# Design review: a nanobody against a Fic-like protein

The target is the filamentation induced by cAMP protein Fic-like C-terminal domain-containing protein of *Noviherbaspirillum saxi*.

Target sequence: MDVTVEVAALLQVIQGNIPIPAMQAAMGLRNAEHFRKAYLAPAMTAGYLEMTLPDTPRSTRQRYRLTPLCLQRQRDLKGKP

Starting nanobody, numbered sequentially along the chain: DVQLVESGGGLVQAGGSLGLSCAASGTISNPDSMGWYRQAPGKQREMVATSLSPRVTLYADSAKGRFTISRDNAKNTVYLQMNSLKPEDTAVYYCNYREYDRNGDRQEYWGQGTQVTVSS

Here is the predicted structure of the unmutated complex.
């Protein structure tokens, strides 16, 4: 995948539908603005991560998941045709 | 200002090993990530290994199993142990440090590079 190392690392730790605090904790990052600017926002802009509740972006129930595009490209990069 | 100084490069025969180090000087507090990139002639610079956090390290596929990144946060120093070197590893190796302020704004630093040449 043609992404920053921060985005690539984030995509490796995501399983299922996950809230922001859990993603940040999985990365071991203490600075929320750092996580959002370097990891979360770029992953979403690249089309690899999406909200589960896109119509209510500020919902306290908001979760995030890998997009179908991301999952397909991860399979392709593992060298399995 | 921050200066990054690589060392440990040189000429080595295929199958050999080299250890690279990169130390930061100046007023860098505690960089969030430290990593190594390389650029061979006529090719784009590529990531080799990056320590993004205490929990997350990335390796390029070409480096997995042969190269090991480590960091000493007290010395603001990052290391790359390269084993089983191949002629294809010939490149200029650059260290890269990134730090983020409380607003999440990134400062990025690069070293000047150290040449690694692997002869067949």
């Amino acid at each position: 995948m043609d992404v920053t190392v921060e985005v690539a690392a984030l995509l490796q730790v995501i399983q299922g539908n996950i809230p922001i605090p859990a993603m940040q904790a999985a990365m071991g990052l203490r600075n929320a603005e750092h996580f959002r600017k370097a990891y979360l926002a770029p992953a979403m802009t690249a089309g690899y991560l999406e909200m589960t509740l896109p119509d209510t972006p500020r919902s306290t129930r908001q979760r995030y998941r890998l997009t179908p595009l991301c999952l397909q490209r991860q399979r392709d990069l593992k060298g399995k045709p | 200002d921050v200066q990054l100084v690589e060392s440990g490069g040189g000429l080595v025969q295929a199958g050999g090993s080299l250890g690279l180090s990169c130390a930061a000087s100046g007023t860098i507090s505690n960089p969030d990530s430290m990593g190594w990139y390389r650029q061979a002639p006529g090719k784009q610079r590529e990531m080799v290994a990056t320590s993004l956090s205490p929990r997350v390290t990335l390796y390029a596929d070409s480096a997995k199993g042969r190269f090991t990144i480590s960091r000493d946060n007290a010395k603001n120093t990052v290391y790359l142990q390269m084993n089983s070197l191949k002629p294809e590893d010939t490149a200029v190796y650059y260290c890269n440090y990134r730090e983020y302020d409380r607003n999440g704004d990134r400062q990025e630093y690069w070293g000047q590079g150290t040449q690694v040449t692997v002869s067949s």

All structures and binding effects described here are computed, not measured.

## Trial 1: R98W

The mutation puts tryptophan in place of R98, a CDR3 residue that lies against the target's E6 and forms a salt bridge with it. Predicted binding is reduced, and the starting design remains the baseline. The variant has no reliable placement on the target, but a plausible cost is the loss of positive charge beside the glutamate.

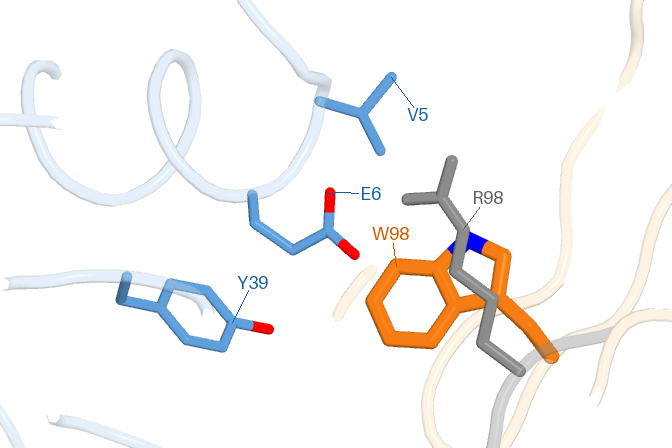
R98W near target V5, E6 and Y39, with the old side chain in gray, the new one in orange and target residues in blue. In every panel, a dashed line is a polar contact in that particular model; the description keeps to bonds found in a majority of the models.

## Trial 2: D32S and R98Y

In CDR1, D32 rests on target H34 and becomes serine, while R98, the partner of target E6, becomes tyrosine. The pair ranks worse and is dropped. Its bound geometry is uncertain, and the two effects cannot be separated, though the result again suggests that an aromatic ring is a poor substitute for the arginine's charge.

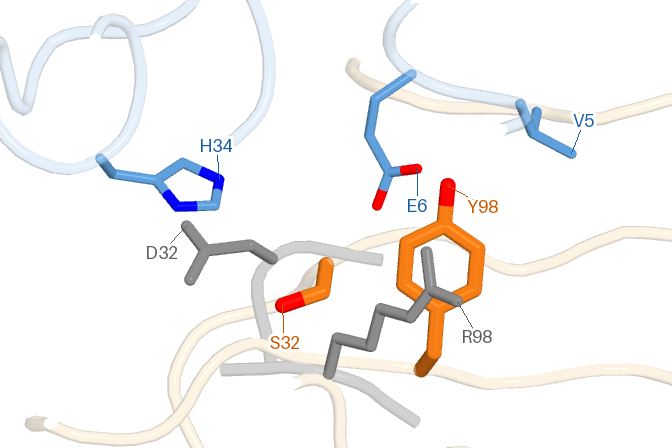
R98Y and D32S with target V5, E6 and H34.

## Trial 3: D32S and Y100D

D32S, beside target H34, is now paired with aspartate at CDR3 position 100. The original Y100 hydrogen-bonds to target E6 and sits against H34 and A38. Predicted affinity decreases sharply, and neither mutation is kept. No dependable complex emerges. Aspartate removes the ring and may repel E6, although D32S could also contribute.

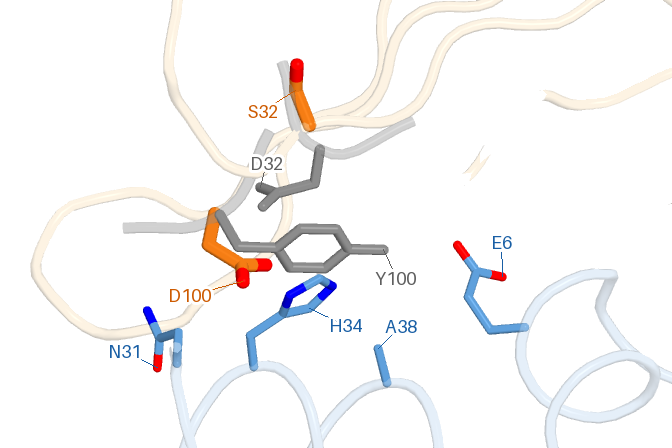
Y100D and D32S overlaid on the baseline pose, with target E6, N31, H34 and A38.

## Trial 4: R55K

Lysine replaces R55 in CDR2, where the arginine hydrogen-bonds to the backbone of target A25 and touches G28. The mutation is predicted to boost binding and enters the baseline. K55 retains both interactions, while the binder's L58 loses contact with target A9. Lysine keeps the positive charge with a smaller end group, but the contacts do not explain the gain.

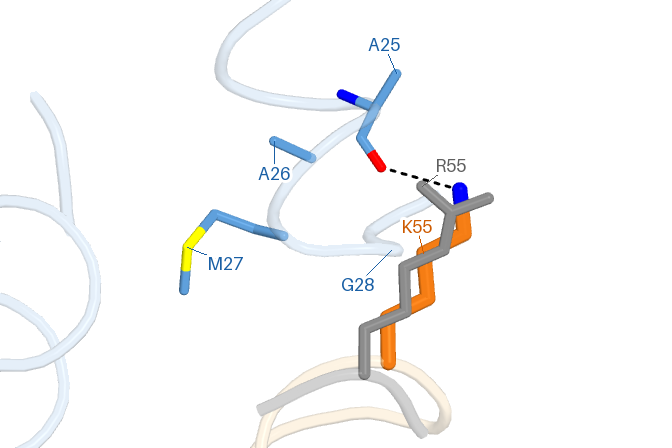
R55K beside target A25, A26, M27 and G28.

## Trial 5: Y100Q and N103Q

Two CDR3 residues become glutamine: Y100, which reaches target E6, H34 and A38, and N103, whose backbone hydrogen-bonds to target K37. The modelled interaction gets weaker, so the baseline stands. The new contacts cannot be assigned with confidence. Since a backbone bond need not depend on the side chain, the missing tyrosine is the likelier cause, though this trial does not isolate it.

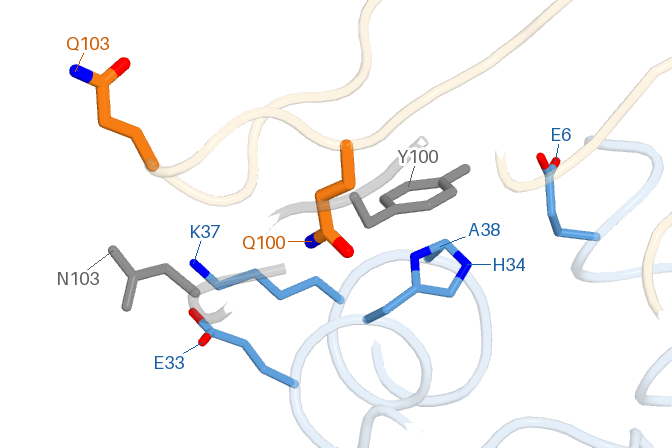
Y100Q and N103Q with target E6, E33, H34, K37 and A38.

## Trial 6: Y100R and G104Q

Arginine takes the place of Y100 among target E6, H34 and A38. Further along CDR3, glutamine replaces G104, which only grazes target E33, H34 and K37. The variant ranks far worse and is set aside. It has no well-defined binding mode. A flexible, charged side chain may fit poorly where the ring sat, while the share due to G104Q is unknown.

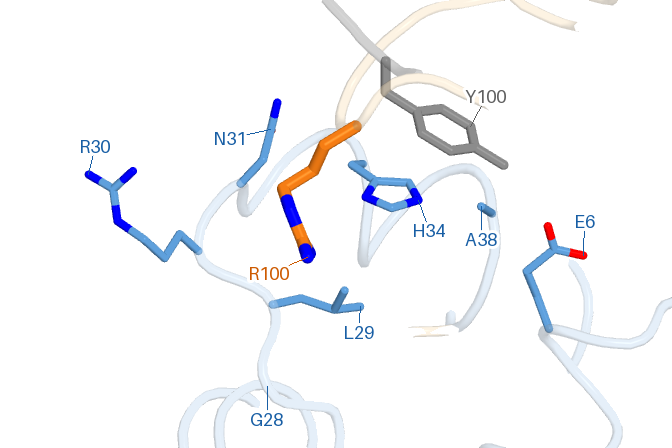
Y100R overlaid on the baseline pose, with target residues including E6, N31, H34 and A38.

## Trial 7: Y100N

Y100 alone changes, putting a short amide where tyrosine bonds to target E6 and covers H34 and A38. This is predicted to diminish binding, and tyrosine stays. N100 touches and hydrogen-bonds to H34 but reaches neither E6 nor A38. The binder also loses the backbone hydrogen bond from D101 to target N31 and the salt bridge from D105 to target K37. The tyrosine therefore seems both to span the site and to steady the surrounding loop.

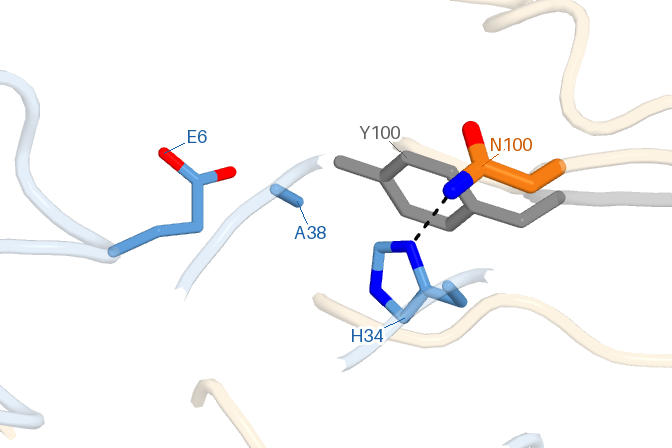
Y100N with target E6, H34 and A38.

## Trial 8: S53I

S53 in CDR2, which hydrogen-bonds to the backbone of target M27 and lies against G28, becomes isoleucine. Predicted affinity decreases, and serine is retained. I53 only brushes those residues, and the binder's K55 loses its hold on target A25 and G28. Added contacts, from binder P54 to target G28 and from binder V56 and L58 to target A9, do not compensate. A branched side chain without a hydroxyl probably cannot settle so close to the target backbone.

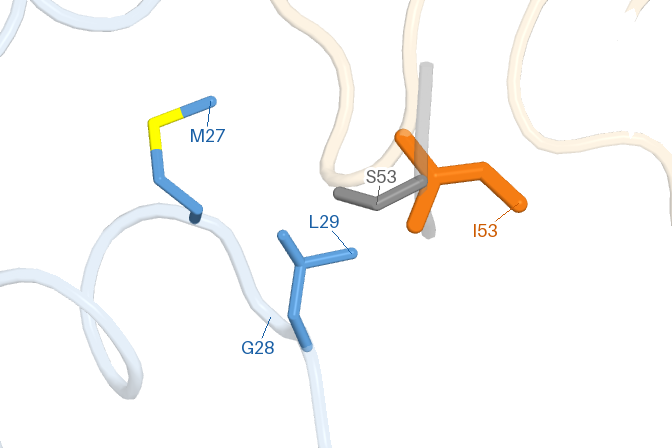
S53I beside target M27, G28 and L29.

## Trial 9: S53Y

The same serine, bonded to the backbone of target M27, changes to tyrosine, which carries its hydroxyl on a large ring. The design ranks worse and is not adopted. Y53 makes only glancing contact with target L29. Binder K55 again lets go of target A25 and G28, and binder V56 leaves M27, although the nanobody's T50, P54 and L58 gain contacts. Both substitutions suggest that position 53 needs small size together with hydrogen-bonding ability.

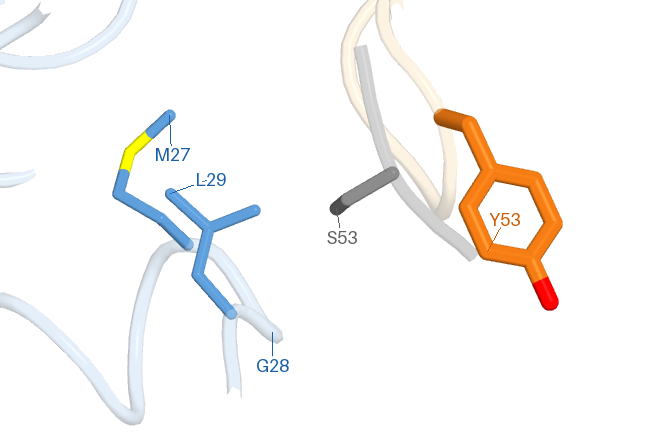
S53Y beside target M27, G28 and L29.

## Trial 10: Y100R

Arginine is now the sole change, replacing the tyrosine that contacts target E6, H34 and A38. Predicted binding is greatly reduced, leaving the baseline as it is. The variant cannot be placed reliably. Y100R is thus enough for a large loss without G104Q, and a charge that could in principle pair with E6 appears not to make up for the aromatic ring.

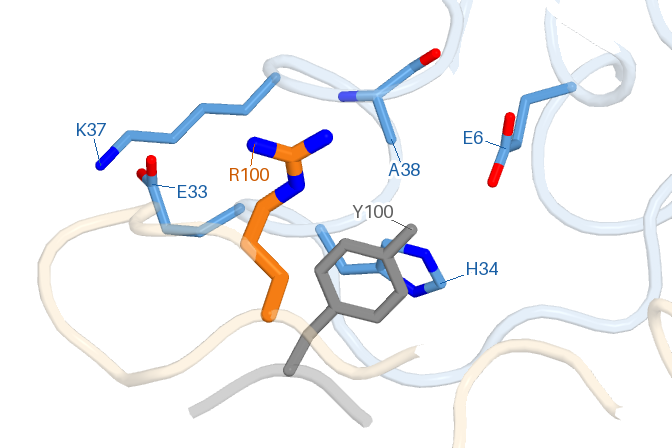
Y100R overlaid on the baseline pose, with target E6, E33, H34, K37 and A38.

## Trial 11: L52V

L52 in CDR2 sits against V5 and E6 on a target helix and is shortened to valine. The modelled interaction gets stronger, and L52V is carried forward. V52 keeps those partners and adds target A9 and Y39. Binder S53 and K55 now lean on target M27, and binder P54 takes over from S53 against target G28, while framework M47 loses target V5. The more compact hydrophobic side chain likely lets CDR2 seat closer.

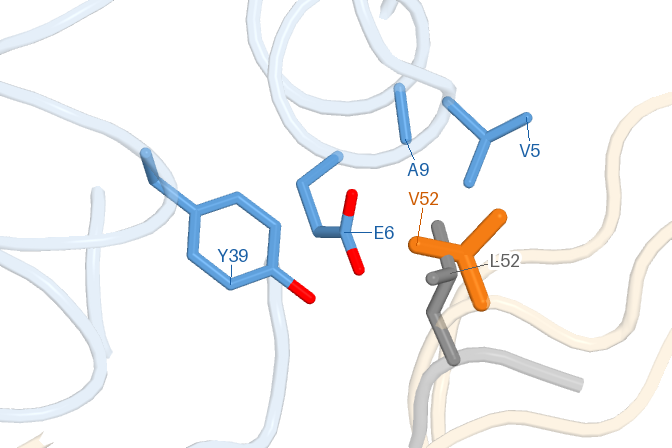
L52V with target V5, E6, A9 and Y39.

## Trial 12: P54L and L58P

Within CDR2, leucine replaces P54, which touches target G28, and proline replaces L58, which covers target V5, A8 and A9. Predicted affinity decreases steeply, and both are discarded. There is no trustworthy pose to inspect. Removing one proline and adding another could distort the backbone, and position 58 also gives up a side chain suited to a nonpolar helix face.

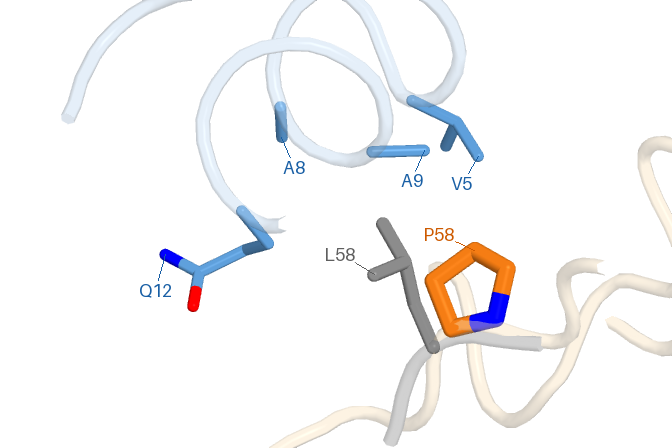
L58P with target V5, A8, A9 and Q12.

## Trial 13: G104Y and Q107T

In CDR3, G104 skims target E33, H34 and K37 and becomes tyrosine. Q107, which has no lasting target contact, becomes threonine. Predicted binding is improved, and both join the baseline. Y104 lies against all three residues and also target N31, to which it hydrogen-bonds, while T107 makes no steady contact. Binder K55 gains a backbone-to-backbone hydrogen bond with target M27, and binder R98 shifts its packing from target E6 to V5. A ring filling unused space could explain the gain, but neither mutation is tested alone.

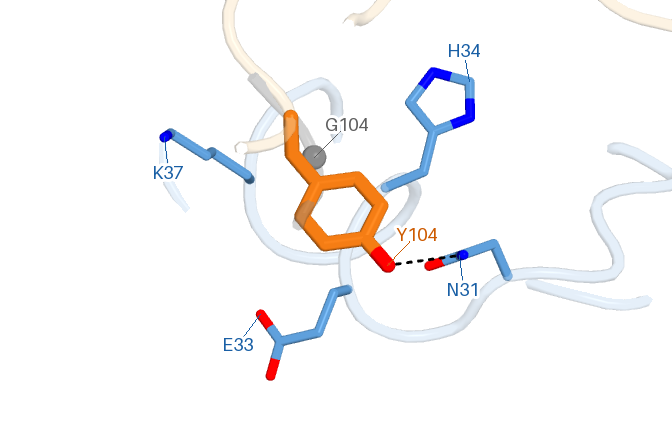
G104Y with target N31, E33, H34 and K37.

## Trial 14: V52N and P54F

Asparagine replaces V52, which nestles among target V5, E6, A9 and Y39 and bonds to Y39 through its backbone. Phenylalanine replaces P54 beside target G28. The modelled interaction gets much weaker, so the baseline is unchanged. No convincing bound arrangement is found. A polar amide in a largely nonpolar site, a bulky ring in place of a loop-stiffening proline, or both may be responsible.

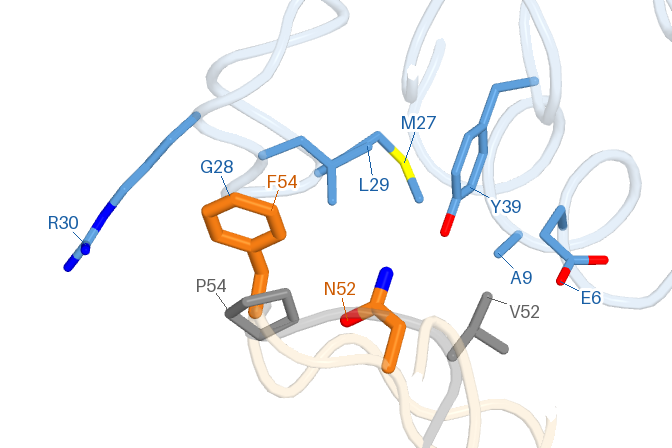
V52N and P54F overlaid on the baseline pose, with target residues including E6, A9, M27, G28 and Y39.

## Trial 15: N30D and P31I

Neighboring CDR1 residues N30 and P31, neither in steady contact with the target, become aspartate and isoleucine. Predicted affinity increases, making this the new baseline. I31 takes over from binder D32 against target H34, while D30 remains unengaged. In CDR3, R106 gains a salt bridge with target E6. Hydrophobic contact with the histidine ring and the added charge pair may both help, though the credit cannot be divided between the mutations.

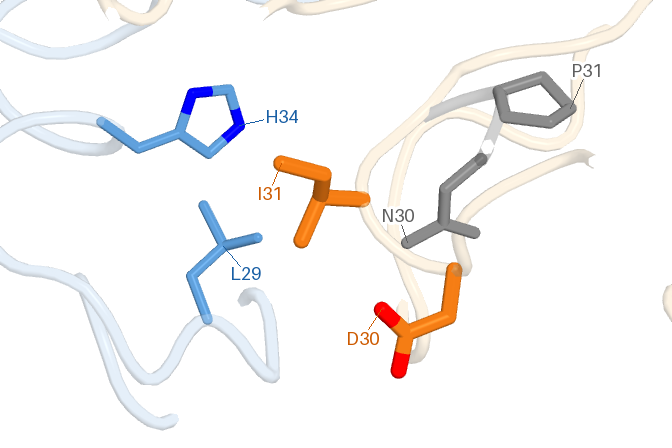
P31I and N30D with target L29 and H34, the previous binder overlaid on the new pose.

## Trial 16: L58H and R106E

Histidine replaces L58 over target V5, A8 and A9, and glutamate replaces R106, the salt-bridge partner of target E6. The combination ranks far worse and is rejected. Its contacts are unresolved, but either change has a plausible cost: histidine brings polarity to a hydrophobic patch, and glutamate turns attraction to E6 into likely repulsion.

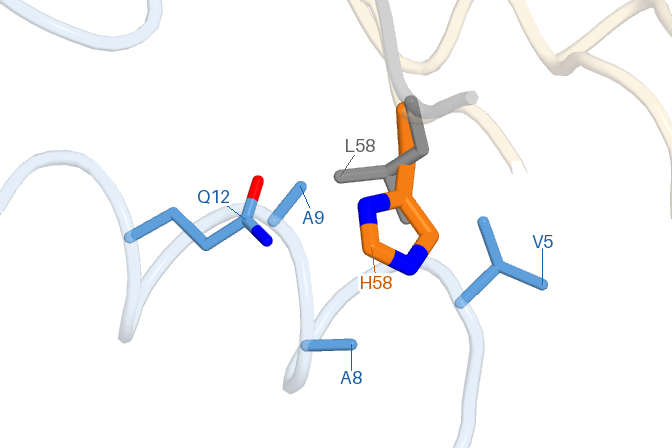
L58H with target V5, A8, A9 and Q12.

## Trial 17: I31L

I31, which rests on target H34 from CDR1, becomes its isomer leucine. The swap is predicted to diminish binding, so isoleucine stays. L31 still touches H34, and binder S53 and Y100 add packing against target L29 and E6, respectively. These contacts do not account for the decline, which may reflect the different branching of the side chain.

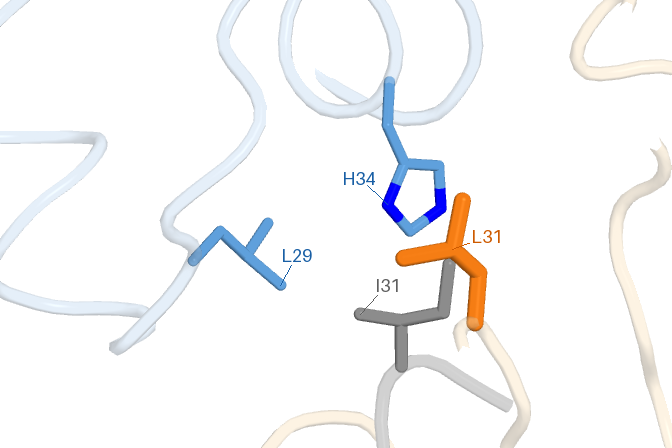
I31L with target L29 and H34.

## The final design and what the target favors

The best design is the baseline from trial 15. It carries N30D, P31I, L52V, R55K, G104Y and Q107T, ranks far better than the start, and has a confidently predicted interface.

Final sequence: DVQLVESGGGLVQAGGSLGLSCAASGTISDIDSMGWYRQAPGKQREMVATSVSPKVTLYADSAKGRFTISRDNAKNTVYLQMNSLKPEDTAVYYCNYREYDRNYDRTEYWGQGTQVTVSS

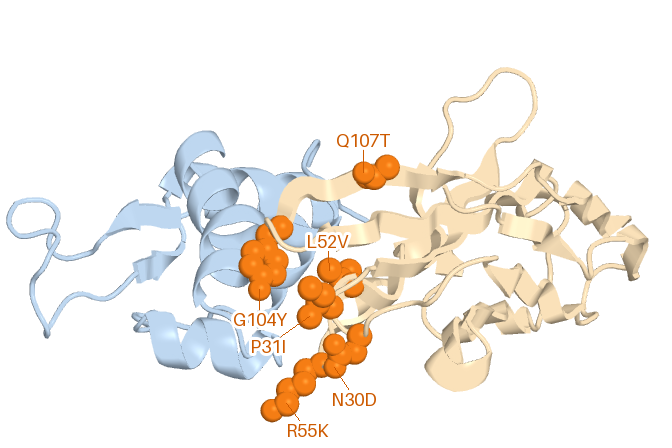
The final complex, with the target in pale blue, the binder in pale orange and side chains that differ from the start as orange spheres.

In CDR2, the predictions favor aliphatic side chains facing the target helix that bears V5, A8, A9 and V13. Binder V52, V56 and L58 cover this surface, with valine preferred to leucine at 52. Beside target M27 and G28, they favor a small hydrogen-bonding serine at binder position 53 and lysine over arginine at 55, with P54 retained between them.

In CDR3, the favored design meets acidic target E6 with R98 and R106, and basic target K37 with D105 and the backbone of N103. Binder Y100 links target E6 to H34 and A38, and every variant that replaces it ranks worse. The binder's Y104 and CDR1 residue I31 add aromatic and aliphatic surface around target H34, although each arrives with a second mutation.

The predictions argue against bulky residues at binder position 53, aromatics at 98, amide or charged side chains at 100, and leucine at 31. On the less direct evidence of paired mutations, they also discourage polar residues at 52 or 58, proline at 58, large replacements for P54 and charge reversal at 106.